# Minibinder interactions with a bacterial MaoC-like domain-containing protein

The starting design is a 73-residue minibinder that lays a short strand alongside a strand of its target, a bacterial MaoC-like domain-containing protein. Its second helix presses aromatic side chains against a largely nonpolar surface, while acidic residues around the start of its first helix make polar contacts.

Target sequence: MAIQWWEDYDADWTLTTGRRTVTEFDILSFVTLVGMNEALFMDAEYIANDTPFGRRIAPGALVFSYAEGLVIQTGHLHGSAIAFLGAELKMQGPVYLGDTIEVNVSLAKRRETSKPDRGLVTTRNRVTNQSGNAVLEYLATRMLRRRPA

Starting design: SFFDAKIKFFPDNDDDMSDEELKEQVRKTARYLMENAGDGFKRWLYYFFMAMVAGYFSLFSPEFLEEVEEATS

Predicted starting complex, target first:
Amino acid sequence: MAIQWWEDYDADWTLTTGRRTVTEFDILSFVTLVGMNEALFMDAEYIANDTPFGRRIAPGALVFSYAEGLVIQTGHLHGSAIAFLGAELKMQGPVYLGDTIEVNVSLAKRRETSKPDRGLVTTRNRVTNQSGNAVLEYLATRMLRRRPA
Amino acid sequence: SFFDAKIKFFPDNDDDMSDEELKEQVRKTARYLMENAGDGFKRWLYYFFMAMVAGYFSLFSPEFLEEVEEATS
């Protein structure tokens, strides 16, 4: 609806995304797409008998990608986002097959640039499972437009 | 097992880039990621960056986005 400009990310800004269940199709599709066809993801006997998890888990890259998908679906970046500049990720725990994730987003920092029509926003993104346990935390830095005069 | 990563798509994420500098950096990053794409994490990183270029660059024309895709195909 209304575009959220760089100035609208104040210190108390927060956002909660929708949820997404990570299915077997999600894991196998992702792994195949990027060539991560390892026994840890593809071999049910190996997973059950020879891993500390005993259950199929999602790759960290999948969890981050799906978290960003949930963030994008909120629309908070629509119309203002210019570029995704980077991220710093820390995995906090496993995401198992069948787990449901949700992202809580808050402002970590907001910085001006030398260009008066844009600025940088770093968000803190806390990804939790259905039990409320953190599975991923990451900082994402984006360049956003400032409010037009 | 833990997966910690630091992803930077541009050499100076804190740089004050002009529009033309940003476009040029997008071209360089796309080419670098494509040329270094293999399997696993590096292939994922290339696909993720290309999705970000397509989704976020409201500053860029459709012609520029096609140019980036062509340079990486």
């Amino acid at each position: 609806m209304a575009i959220q400009w760089w100035e609208d990310y104040d210190a108390d800004w927060t956002l909660t995304t929708g949820r997404r269940t990570v299915t077997e199709f999600d894991i196998l599709s992702f792994v195949t797409l990027v060539g991560m066809n390892e026994a840890l993801f593809m071999d049910a006997e190996y997973i059950a008998n020879d891993t500390p998890f005993g259950r199929r888990i999602a790759p960290g890259a999948l969890v981050f990608s799906y978290a960003e998908g949930l963030v994008i679906q909120t629309g908070h970046l629509h119309g203002s986002a210019i570029a995704f500049l980077g991220a710093e990720l820390k995995m906090q725990g496993p995401v198992y097959l069948g787990d449901t994730i949700e992202v809580n987003v808050s402002l970590a920092k907001r910085r001006e640039t030398s260009k008066p029509d844009r600025g940088l926003v770093t968000t803190r993104n806390r990804v939790t499972n259905q039990s409320g346990n953190a599975v991923l935390e990451y900082l994402a830095t984006r360049m956003l437009r400032r409010r037009p005069a | 097992s833990f997966f910690d990563a630091k992803i930077k798509f541009f050499p100076d994420n804190d740089d004050d880039m002009s529009d033309e500098e940003l476009k040029e950096q997008v071209r360089k990053t796309a080419r670098y990621l494509m040329e270094n794409a293999g399997d696993g994490f590096k292939r994922w990183l290339y696909y993720f960056f290309m999705a970000m270029v397509a989704g976020y660059f409201s500053l860029f024309s459709p012609e520029f986005l096609e140019e980036v895709e062509e340079a990486t195909s």

All structures and changes in binding described here come from computation, and none has been measured. Each step makes one binder mutation in the best design so far and is compared with that design.

## The acidic patch near helix 1

Step 1 is D19H, which replaces a helix 1 aspartate that forms a salt bridge with target R118. The variant is predicted to bind more weakly, so D19 stays. Its modelled placement is too uncertain to show what the histidine touches, but losing the negative charge opposite the arginine is a plausible cause.

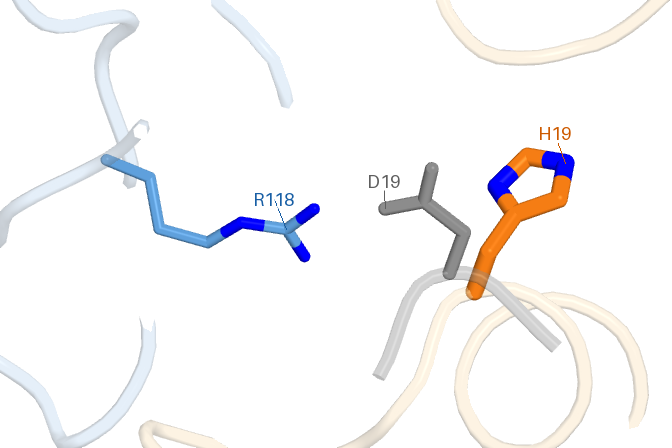
D19H beside target R118, with the old side chain in gray, the new one in orange and target residues in blue. The close-ups each come from a single predicted structure, whose polar contacts are dashed; the text counts only contacts that most of the models share.

Step 2, D16H, makes the same exchange in the preceding loop, where the aspartate hydrogen-bonds to target S114. Predicted binding is about the same, and the mutation is not kept. Histidine also bonds to S114, which suggests that this contact needs no charge. Elsewhere, binder R43 gains a hydrogen bond, while binder I7 and Y56 lose some contacts.

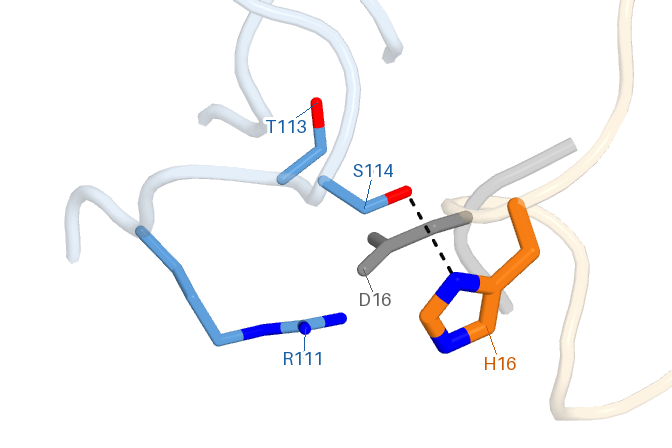
D16H with target R111, T113 and S114.

## The start of helix 2, the N-terminal segment and helix 3

In step 3, G40P changes a glycine at the start of helix 2 whose backbone hydrogen-bonds to that of target V34. This design is predicted to bind much more tightly and becomes the best design so far. Proline gives up the bond and rests against target G35, which binder D39 stops touching. Binder F10 now reaches target A83, and new hydrogen bonds join binder D15 to target S114 and binder R43 to target L33, although binder Y56 leaves target I72. Proline often suits the first turn of a helix, and its rigidity may steady a favorable arrangement across the interface.

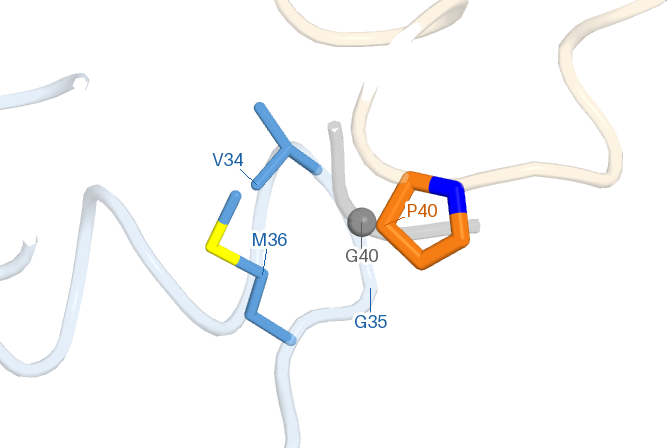
G40P with target V34, G35 and M36.

Step 4 introduces A5I in the binder's strand, where alanine pairs backbone to backbone with target L89. The prediction hardly changes, and A5 remains. Isoleucine preserves the pairing, as expected of a bond made by main-chain atoms. Nearby contacts shuffle, with binder F3 trading target M91 for E88 and L139, to no apparent net benefit.

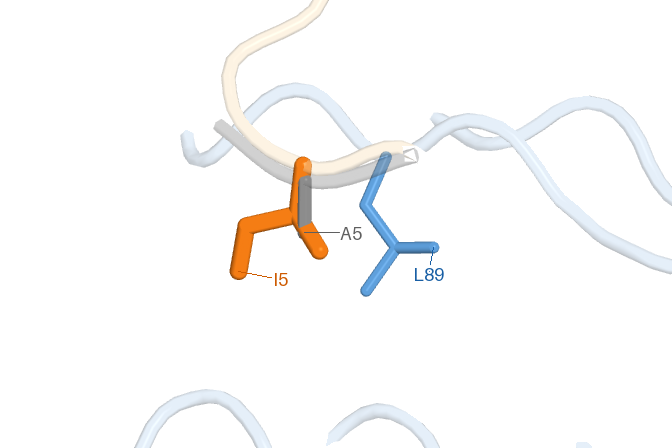
A5I beside target L89.

Step 5, L65V, shortens a helix 3 leucine that has no lasting contact with the target. The result is predicted to bind more tightly, and V65 is carried forward with P40. Valine makes no lasting contact either, so the interface does not explain the gain. An effect on the binder's own packing is possible.

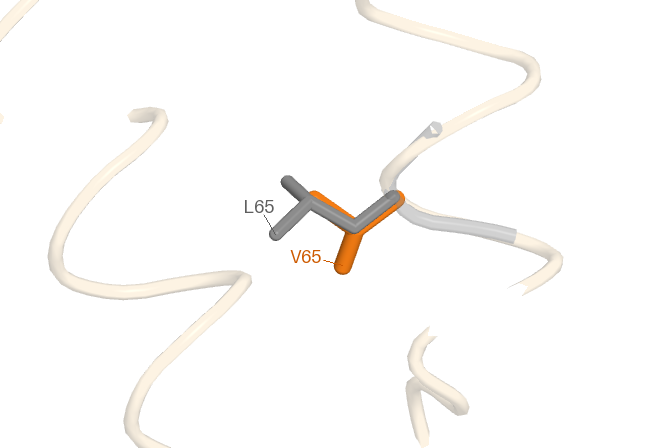
L65V, with no target residue near enough to be drawn.

Step 6 tries P40I, replacing the proline that now lies against target G35 and M36. Binding is predicted to be weaker, and proline is retained. Isoleucine touches the same residues, so proline's advantage probably lies in how it constrains the backbone more than in the surface it covers.

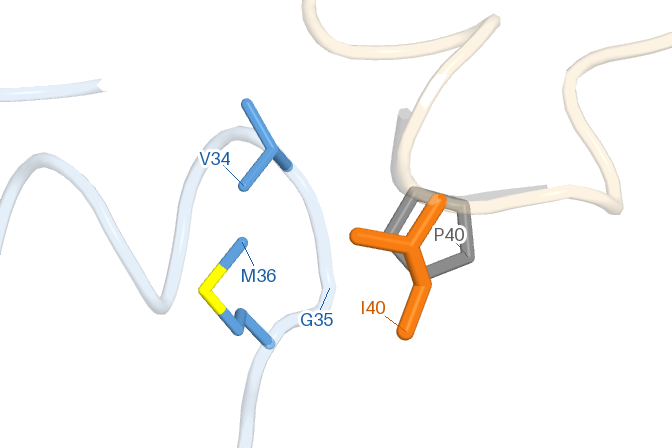
P40I with target V34, G35 and M36.

In step 7, E66R reverses the charge of a helix 3 residue that makes no consistent target contact. The variant is predicted to bind about as tightly as before and is set aside. Arginine also stays clear of the target, which likely explains why either charge is tolerated.

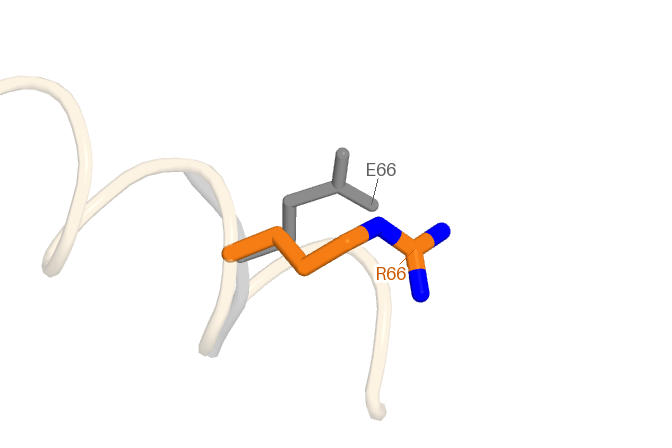
E66R, with no target residue close enough to show.

Step 8 is F2L, near the binder's N-terminus. The phenylalanine touches target M91 and Q92 in the starting design but has no stable partner in the best design so far. Predicted binding is essentially unchanged, so F2 stays. Leucine settles against target F53, a contact that seems to add little, perhaps because this end of the chain is mobile.

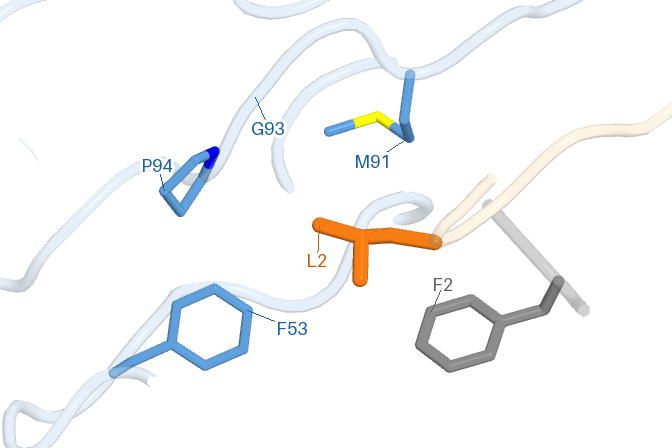
F2L with target F53, M91, G93 and P94, the old binder overlaid on the new pose.

## The aromatic contacts

Step 9, F9R, alters a residue just past the binder's strand. The phenylalanine lies against target F84 and L85 and shares a backbone hydrogen bond with L85. The mutant is predicted to bind much more weakly and is dropped. Arginine keeps the backbone bond but loses the side-chain packing. The ring's cover of this nonpolar patch therefore appears important, and a flexible, charged side chain is a poor substitute.

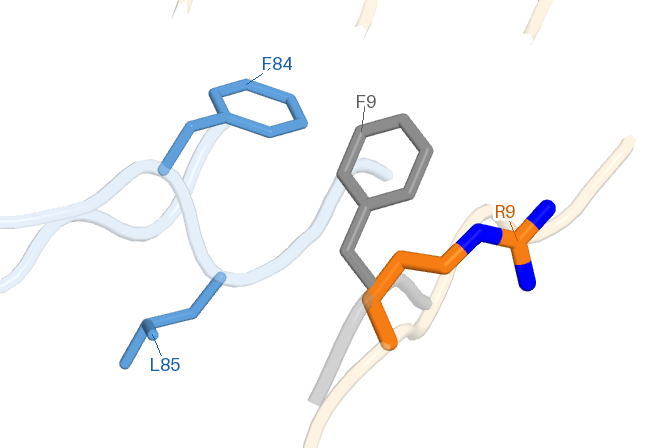
F9R with target F84 and L85.

Step 10 makes W44F in helix 2, where tryptophan sits among target F30, V34, A61 and F64 and hydrogen-bonds to target S65. There is little change in predicted binding, and W44 is kept. Phenylalanine reaches the same nonpolar residues without the hydrogen bond, suggesting that aromatic packing is the main requirement of this pocket.

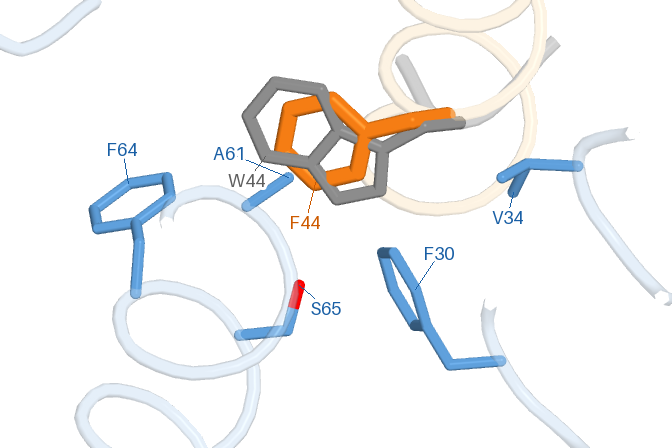
W44F with target F30, V34, A61, F64 and S65.

In step 11, Y56R changes the loop after helix 2. Here the tyrosine contacts target L77, A81, I82, A83 and F84 and hydrogen-bonds to target R142. This variant is predicted to bind more weakly, leaving Y56 in place. Arginine finds no lasting partner. It probably suits the nonpolar surface less well than a ring does, and R142 may repel its charge.

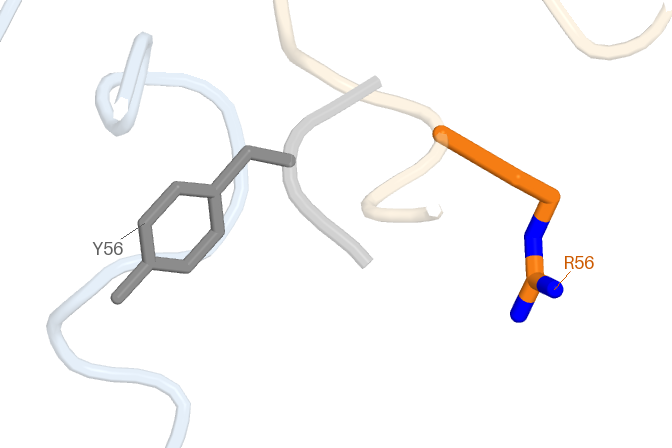
Y56R, the old binder overlaid on the new pose, with no target residue near enough to be drawn.

## Helix 1 and the loop before it

Step 12 is D15T. The loop aspartate forms a salt bridge with target R111, touches T113 and has a backbone hydrogen bond to S114. The two designs are predicted to bind about equally, and D15 remains. Threonine only grazes target T113 and M143, so the contacts alone do not account for the even result. Exposed polar bonds may be worth little here because water competes for them.

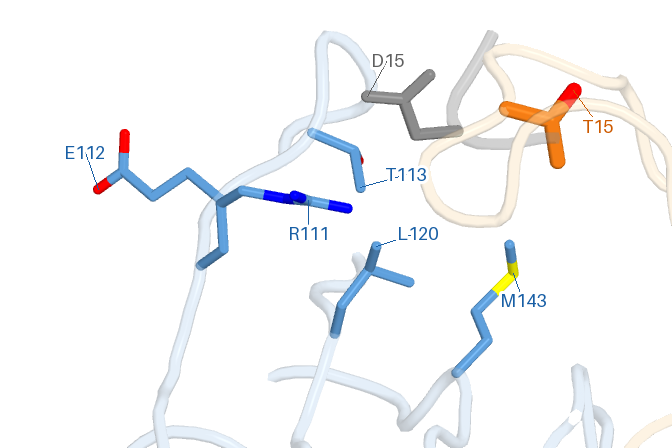
D15T with target R111, E112, T113, L120 and M143.

Step 13, L22Q, replaces a helix 1 leucine in light contact with target I82, R118 and M143. Much weaker binding is predicted, and the mutation is discarded. Glutamine still brushes R118 and M143, while backbone hydrogen bonds are lost between binder F3 and target M91 and between binder D15 and target S114. Such faint local contacts hardly explain so large an effect. Leucine may instead support the binder's hydrophobic core and help position other parts of the interface.

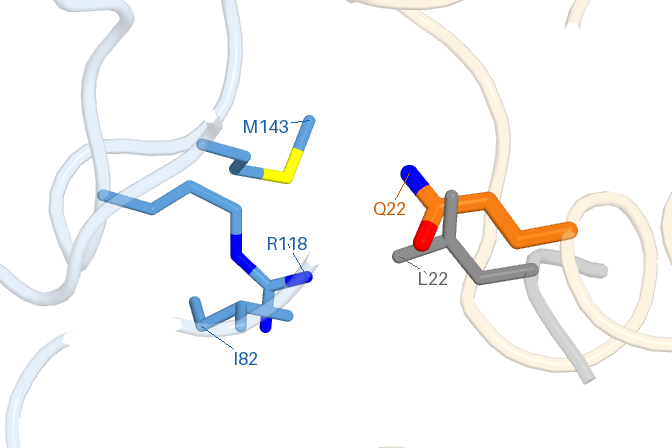
L22Q with target I82, R118 and M143.

## The flank of helix 2 and the following loop

Step 14 tries Y47L, at a helix 2 tyrosine that leans on target L33. Predicted binding holds level, and Y47 stays. Leucine makes the same contact, so a nonpolar side chain seems sufficient without the ring or its hydroxyl.

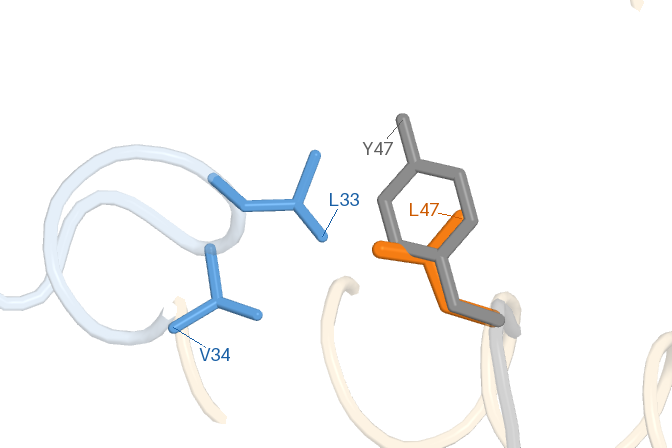
Y47L with target L33 and V34.

In step 15, R43E replaces an arginine that hydrogen-bonds to the backbone of target L33 and lies against V34. The design is predicted to bind more weakly and is not taken forward. Glutamate still touches V34 but cannot donate a hydrogen bond to a backbone carbonyl. The lost bond, the reversed charge or both may be responsible. Binder F2 gains a contact with target M91, which evidently does not compensate.

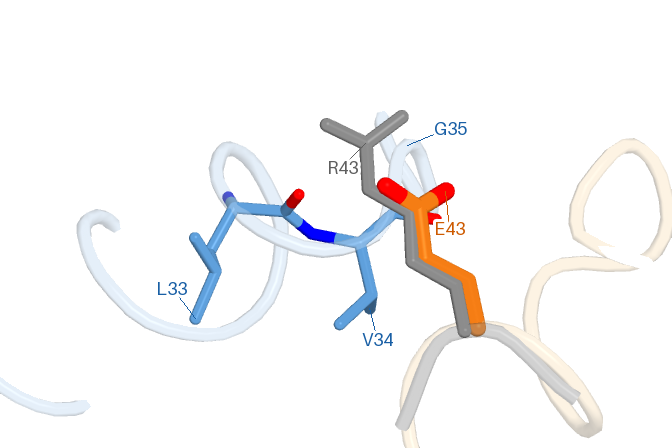
R43E with target L33, V34 and G35.

Step 16 is F57S. This loop phenylalanine touches target I82 and A83 in the starting design but has no persistent contact in the best design so far. The variant is predicted to bind more tightly, and S57 is adopted. Serine hydrogen-bonds to the backbone of target I82, and binder S58 gains hydrogen bonds to the backbone of target A81. Binder Y56 shifts from target A81 and I82 to I72, and binder F3 loses its backbone bond to target M91. A small polar residue probably lets the loop fit more closely along the target's exposed main chain.

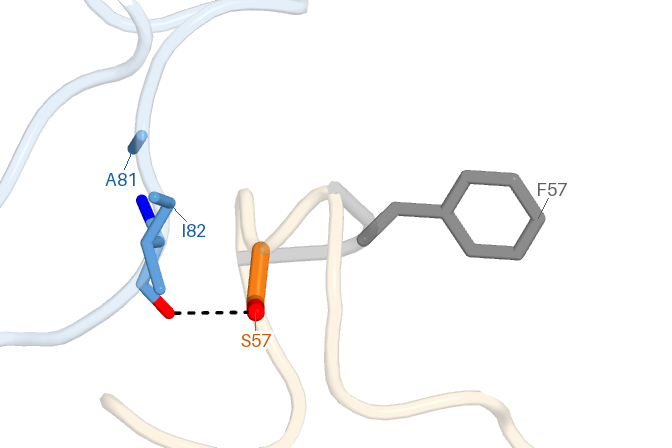
F57S with target A81 and I82.

## The whole interface

The best design overall carries G40P, L65V and F57S. It is predicted to bind much more tightly than the starting design, and its interface is modelled with confidence.

Final design: SFFDAKIKFFPDNDDDMSDEELKEQVRKTARYLMENAGDPFKRWLYYFFMAMVAGYSSLFSPEFVEEVEEATS

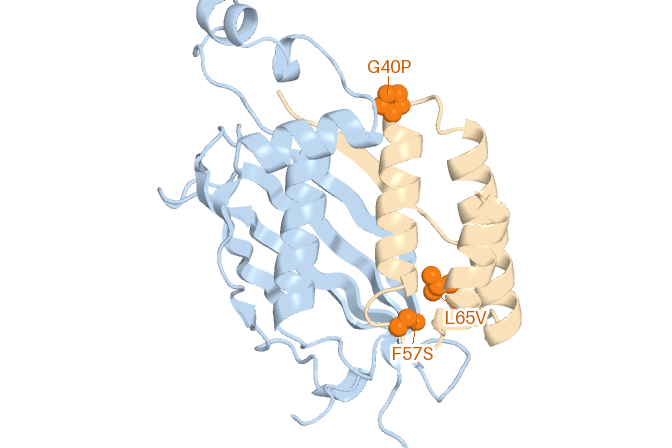
The final complex, with the target in pale blue, the binder in pale orange and the side chains changed by G40P, L65V and F57S as orange spheres.

The predictions favor a binder that pairs its backbone with target L85, A87 and L89 and covers the neighboring nonpolar surfaces with rings. Binder F9 and Y56 are both preferred to arginine, and position 44 accepts tryptophan or phenylalanine. Binder F48 and M52 also lie against target F84, though no step tests them. Tyrosine and leucine serve equally at position 47.

Among the binder's polar contacts, the predictions favor aspartate at 19 opposite target R118, arginine at 43 beside the backbone of target L33, and serine at 57 beside the backbone of target I82. They also favor proline at 40, leucine at 22 and valine at 65, possibly for their effects on the binder's own shape. Binder positions 2, 5, 15, 16 and 66 tolerate the substitutions tried. The changes to avoid, on these predictions, are putting a charged side chain in place of the rings at 9 and 56, making 22 polar, removing the acid at 19, reversing the charge at 43 and giving up the proline at 40.